# Side-chain replacements in a nanobody against PilZ

The target was the type IV pilus assembly protein PilZ from Aeromonadaceae, possibly a single domain of it: MLTTTRERRTFMRMVIDAPVTLVRGSEHMIATCRELAANGMAIEVESSSHFVVGEKLKISLSTNSNALPPFVADAKVVRVEKNNNLGQLGVEFISAS

The starting binder was a nanobody: EVQLVESGGGLVQPGGSLTLSCAASGSNFTIPYMAWYRQAPGKKRELVAEITFFGTTKYMDSVKGRFTISRDNAKNSVYLQMNSLRAEDTAVYYCAAAVIGSGSGTREHWGQGTLVTVSS

The site combined a target loop bearing Thr10, Phe11 and Met14 with hydrophobic strand residues, including Leu36, Phe71 and Phe93, and accessible backbone at Ile94 and Ala96. Numbering is sequential along each chain and follows no antibody scheme. All structures and binding outcomes were computed, and none was measured. Each variant was made from the best design so far, termed the parent.

## F29L, F54I and G103R

Predicted affinity for the F29L, F54I and G103R variant fell sharply. In CDR2, Phe54 had rested against a hydrophobic target patch including Ile16, Leu36 and Leu61, whereas binder Phe29 and Gly103 only grazed the surface. The variant could not be placed reliably, leaving the cause open, and the starting design was kept.

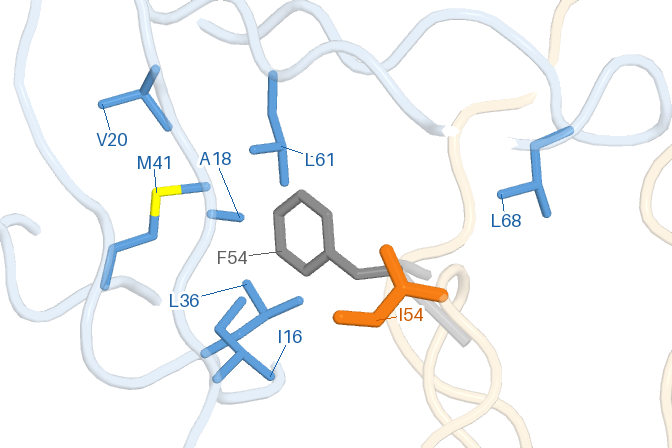
F54I beside target Ile16, Ala18, Leu36 and Leu61, with the old side chain gray, the new one orange and target residues blue. The close-ups each come from a single predicted structure, whose polar contacts are dashed; the text goes by what most predictions agree on, which may be fewer bonds.

## Y33L, F53V and I100Y

Together, Y33L, F53V and I100Y seemed to help predicted binding, and all were carried forward. In CDR1, Tyr33 had contacted target Phe11 and Met14; Leu33 kept Phe11 and reached Leu36, Ala37 and Ala38, a nonpolar stretch plausibly suited to an aliphatic side chain. Binder residue 53 moved from target Phe71 to Thr63. Binder Tyr100 gave up target Ser95 and Ala96 but hydrogen-bonded to the backbone of Ala38 and Asn39. The whole pose also shifted, and no single replacement could be credited.

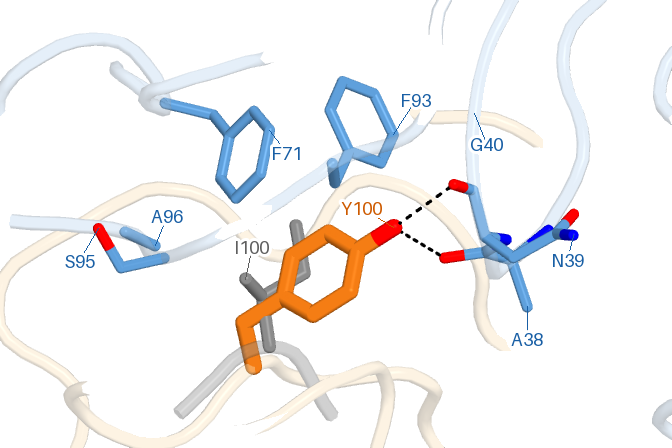
I100Y among target Ala38, Asn39, Phe71 and Phe93.

## L33I, K58R and A98F

With L33I, K58R and A98F, modelled binding dropped steeply, and the parent stood. Binder Leu33 and Ala98 had both lain against target Phe11 and Ala38, and binder Lys58 against Met12 and Met14. A phenyl ring in place of a methyl group may have crowded target Phe11, although no dependable pose emerged to show it.

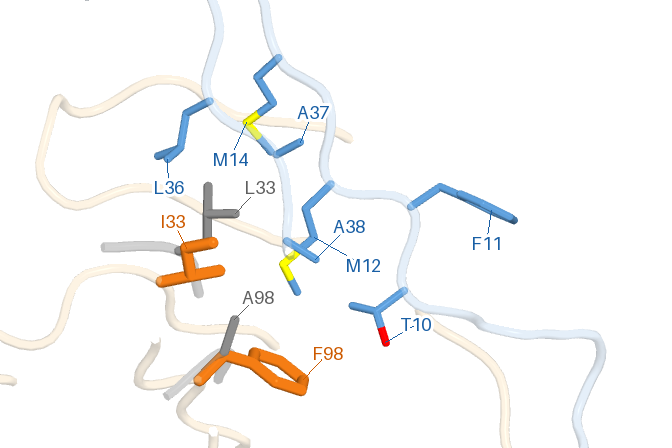
L33I and A98F around target Phe11, Leu36, Ala37 and Ala38.

## A98G, Y100W and R107S

The computed verdict on A98G, Y100W and R107S was weaker binding, so they were set aside. Glycine removed the methyl group that had met target Phe11 and Ala38, and tryptophan lacked the hydroxyl that probably bonded to the target backbone. Binder Arg107 had made no stable contact. The new arrangement was too uncertain to separate these effects.

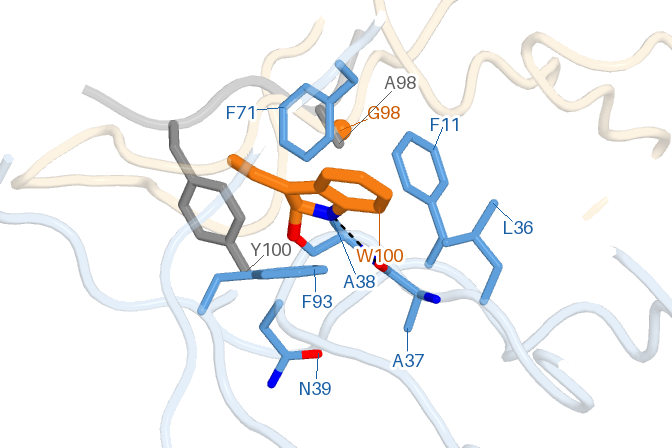
Y100W and A98G near target Phe11, Ala38, Asn39 and Phe93.

## Y100I, T106F and R107Q

Judged against the parent, the Y100I, T106F and R107Q variant had a much firmer predicted hold, and it became the new parent. The restored Ile100 lay against target Phe71, Phe93, Ser95 and Ala96. Binder Phe106 covered target Ala38 and Asn39, where threonine had bonded to the Ala38 backbone, while binder Gln107 found no lasting partner. Nonpolar packing may have outweighed the lost hydrogen bonds, but the replacements were not tested separately.

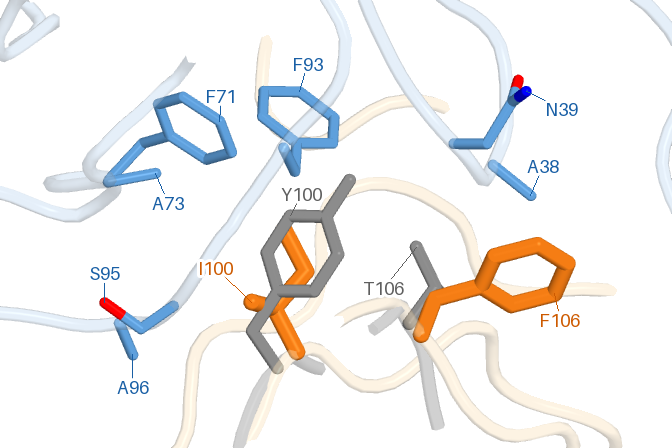
Y100I and T106F with target Ala38, Asn39, Phe71, Phe93 and Ser95.

## T57Y, I100Y and S104W

Expected affinity for the T57Y, I100Y and S104W variant went far down, and it was discarded without a credible pose. Binder Thr57 and Ser104 had only brushed target Met14 and Ile94, respectively, and large rings may not have fitted there. Tyrosine had been accommodated at position 100 earlier, but might now have competed with binder Phe106 for target Ala38 and Asn39.

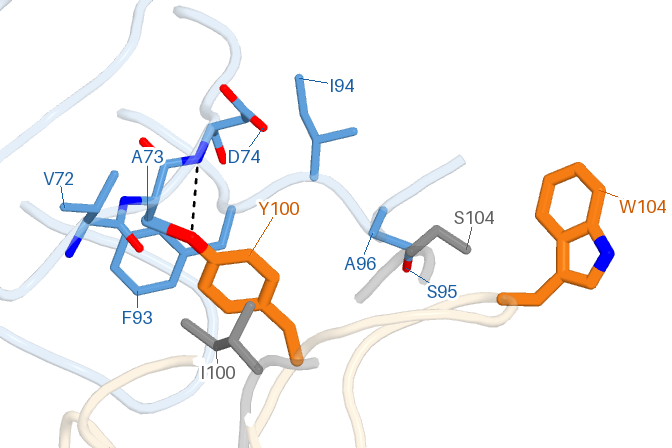
I100Y and S104W alongside target Phe93, Ile94, Ser95 and Ala96.

## F54L

The F54L replacement appeared to improve modelled binding and was carried forward. Phe54 had reached the target patch around Ile16, Leu36 and Leu61, whereas Leu54 lay against Thr63. Elsewhere, binder Thr52 gained target Ile16, and binder Ile100 lost target Ala96. Leaving a hydrophobic patch does not readily explain a gain; perhaps the smaller side chain let CDR2 settle with less strain.

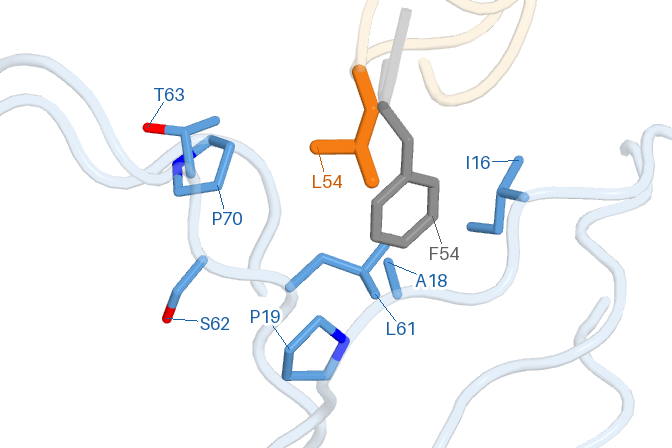
F54L near target Ile16, Ala18, Leu61 and Thr63.

## T30I, L33Y and S102V

Given T30I, L33Y and S102V, predicted binding dropped greatly, and the parent was retained. Binder Thr30 had contacted target Phe71 and Ala96, while binder Ser102 had skimmed Ser95. Returning to tyrosine may have spoiled the fit of Leu33 between target Phe11 and Leu36, but the complex was too poorly defined to confirm this.

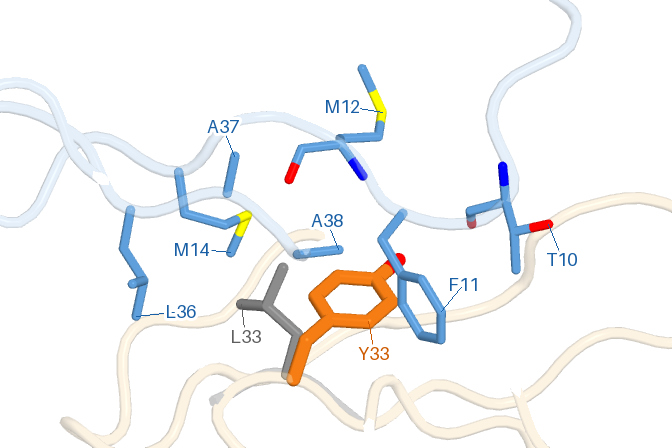
L33Y laid onto the parent's pose, with target Phe11, Met14, Leu36 and Ala38.

## N28L, T52W and T56I

For N28L, T52W and T56I, the prediction was much worse binding, and none was kept. Binder Thr52 had nestled against target Met14, Ile16 and Leu36, where an indole ring was probably too large. Binder Asn28 and Thr56 had made only marginal contact, but without a trustworthy pose their replacements could not be cleared.

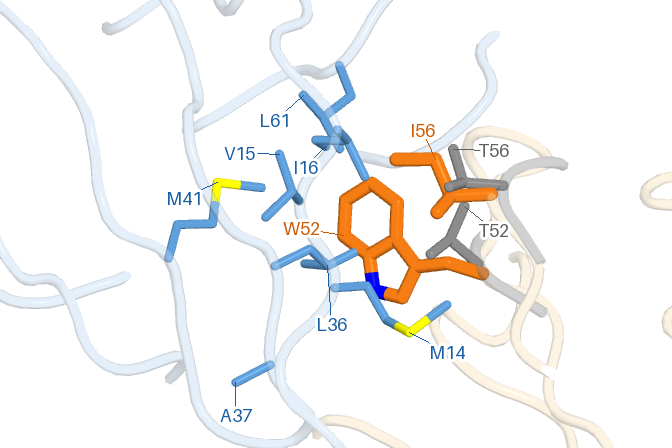
T52W and T56I superimposed on the parent's pose, beside target Met14, Val15, Ile16 and Leu36.

## L33I

Compared with the parent, the L33I variant had a far looser computed hold, so leucine stayed. Ile33 still touched target Phe11 and Ala37 but lost Leu36 and Ala38. The two isomers are similarly hydrophobic, which pointed to shape: isoleucine branches next to the backbone, whereas leucine carries its fork farther out, where it apparently filled this surface better.

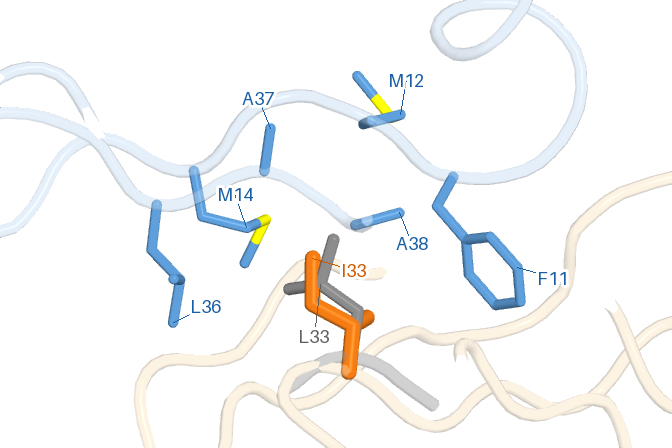
L33I against target Phe11, Leu36, Ala37 and Ala38.

## N28T, L33I and G105E

Predicted affinity for the N28T, L33I and G105E variant declined severely; it had no well-defined pose and was dropped. L33I had already been costly alone. In addition, binder Gly105 had formed a backbone hydrogen bond with target Ile94, possibly in a conformation less accessible to glutamate. Binder Asn28 had scarcely reached target Ala96.

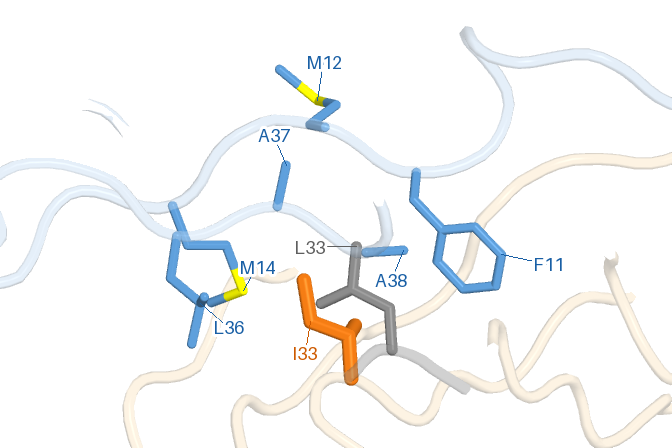
L33I in this variant, with target Phe11, Met14, Leu36 and Ala38.

## T30Y, A35D and K58R

The combination of T30Y, A35D and K58R seemed to hurt modelled binding badly and was not adopted. Binder Ala35 had touched target Phe11, so aspartate probably brought a charge into nonpolar surroundings. The other replacements enlarged side chains facing target Phe71 and Ala96 (position 30) or Met12 and Met14 (position 58). No reliable structure was available to apportion the loss.

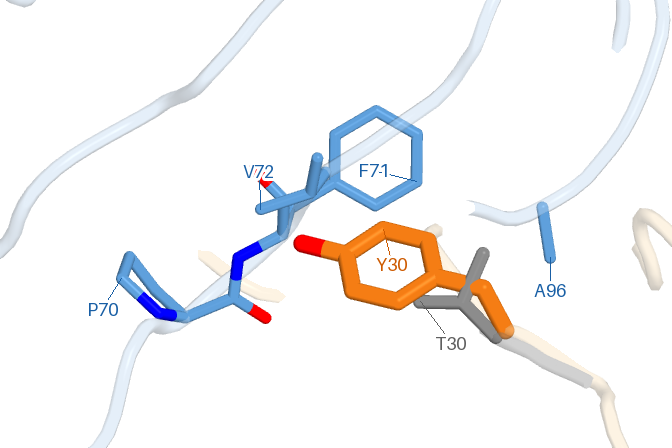
T30Y overlaid on the parent's pose, near target Pro70, Phe71, Val72 and Ala96.

## S102G

With S102G alone, computed binding fell a long way, and serine was retained. Its slight contact with target Ser95 disappeared, while binder Ile100 and Glu108 gained target Phe71 and Phe11, respectively. These contacts did not explain the loss. Glycine may have made CDR3 more flexible and so costlier to order against the target.

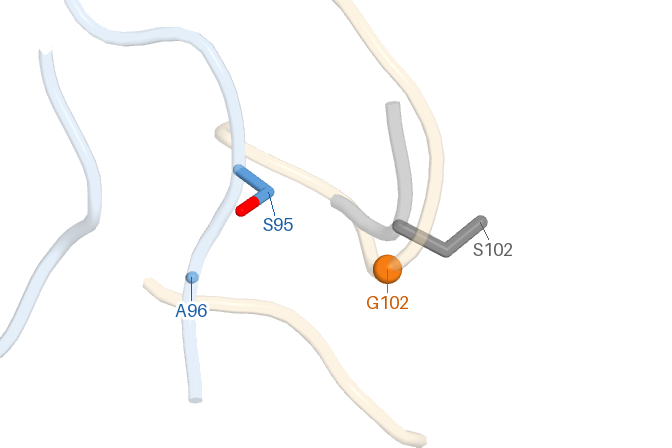
S102G next to target Ser95 and Ala96.

## A96M

The verdict on A96M in the binder was a large predicted loss, leaving the parent unchanged. The alanine had sat directly against target Phe11, and the variant could not be positioned with confidence. The likeliest reading was that this space admitted a methyl group but not the long methionine side chain.

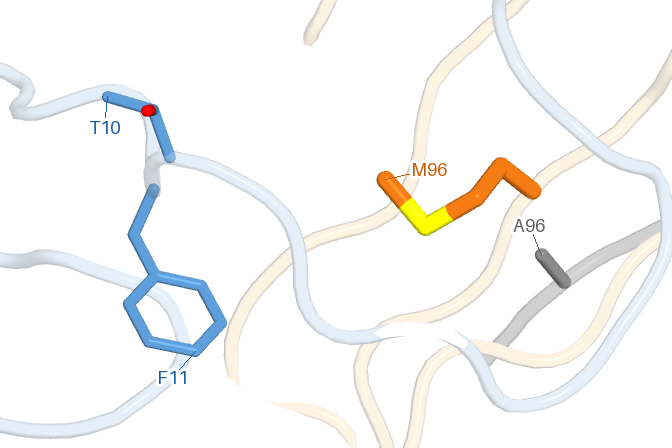
Binder A96M beside target Thr10 and Phe11.

## E108Y

Relative to the parent, the E108Y variant was expected to hold the target far more loosely, and glutamate was kept. Glu108 had both touched and hydrogen-bonded to target Thr10. A rigid phenol presumably could not reproduce the geometry of the carboxylate, although the variant's own contacts remained unresolved.

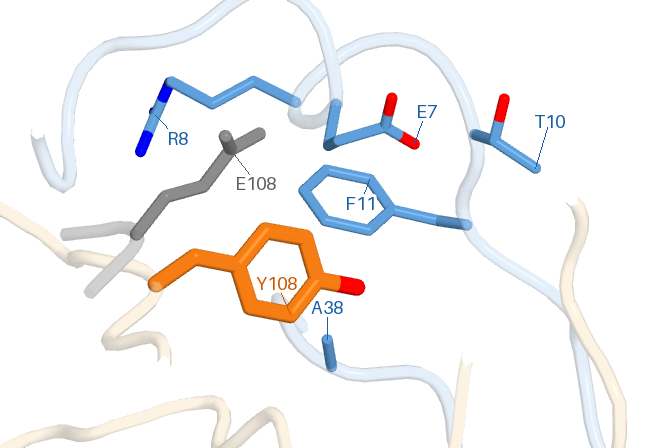
E108Y near target Arg8, Thr10 and Phe11.

## A97G, I100L and F106N

Modelled affinity for the A97G, I100L and F106N variant went down markedly, and it was rejected. Binder Ala97 had lightly touched target Phe11, Ile100 had met Phe93 and Ser95, and Phe106 had covered Ala38 and Asn39. Losing the aromatic cover, reshaping residue 100 or loosening the backbone could each have contributed; no convincing pose distinguished them.

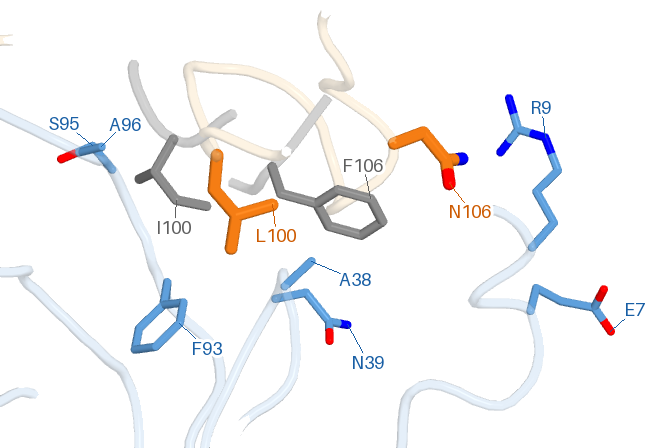
I100L and F106N with target Ala38, Asn39, Phe93 and Ser95.

## The resulting design and the target's preferences

The best design was the F54L variant, which differed from the start by Y33L, F53V, F54L, T106F and R107Q and was predicted to bind far better.

Its sequence was: EVQLVESGGGLVQPGGSLTLSCAASGSNFTIPLMAWYRQAPGKKRELVAEITVLGTTKYMDSVKGRFTISRDNAKNSVYLQMNSLRAEDTAVYYCAAAVIGSGSGFQEHWGQGTLVTVSS

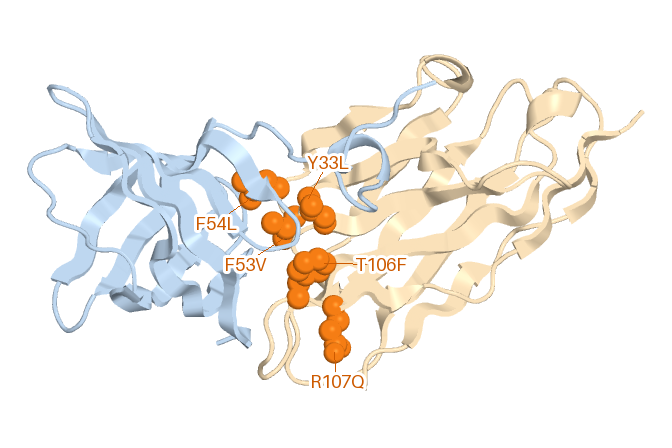
The whole final complex, with the target pale blue, the binder pale orange and side chains that differ from the start as orange spheres.

The predictions favored a close nonpolar fit around target Phe11, supplied by binder Leu33 and alanines at 35, 96 and 98. Binder Tyr37 and Glu108 hydrogen-bonded to target Thr10, while binder Glu50, Thr52 and Lys58 lined target Met14. Binder Thr30, Pro32, Val53 and Ile100 covered the aromatic surface of target Phe71 and Phe93. In CDR3, Gly101 and Gly105 paired with the target backbone, and Phe106 lay over target Ala38 and Asn39.

Single replacements gave the clearest support for leucine at binder positions 33 and 54, alanine at 96, serine at 102 and glutamate at 108. They argued against isoleucine at 33, added bulk at 96, glycine at 102 and tyrosine at 108. Combined replacements suggested, less securely, keeping isoleucine at 100 together with phenylalanine at 106, and avoiding charge at 35 or 105 and large rings at 52 or 98. Overall, the predictions favored side chains matched in shape to this surface over those that were merely larger or more hydrophobic.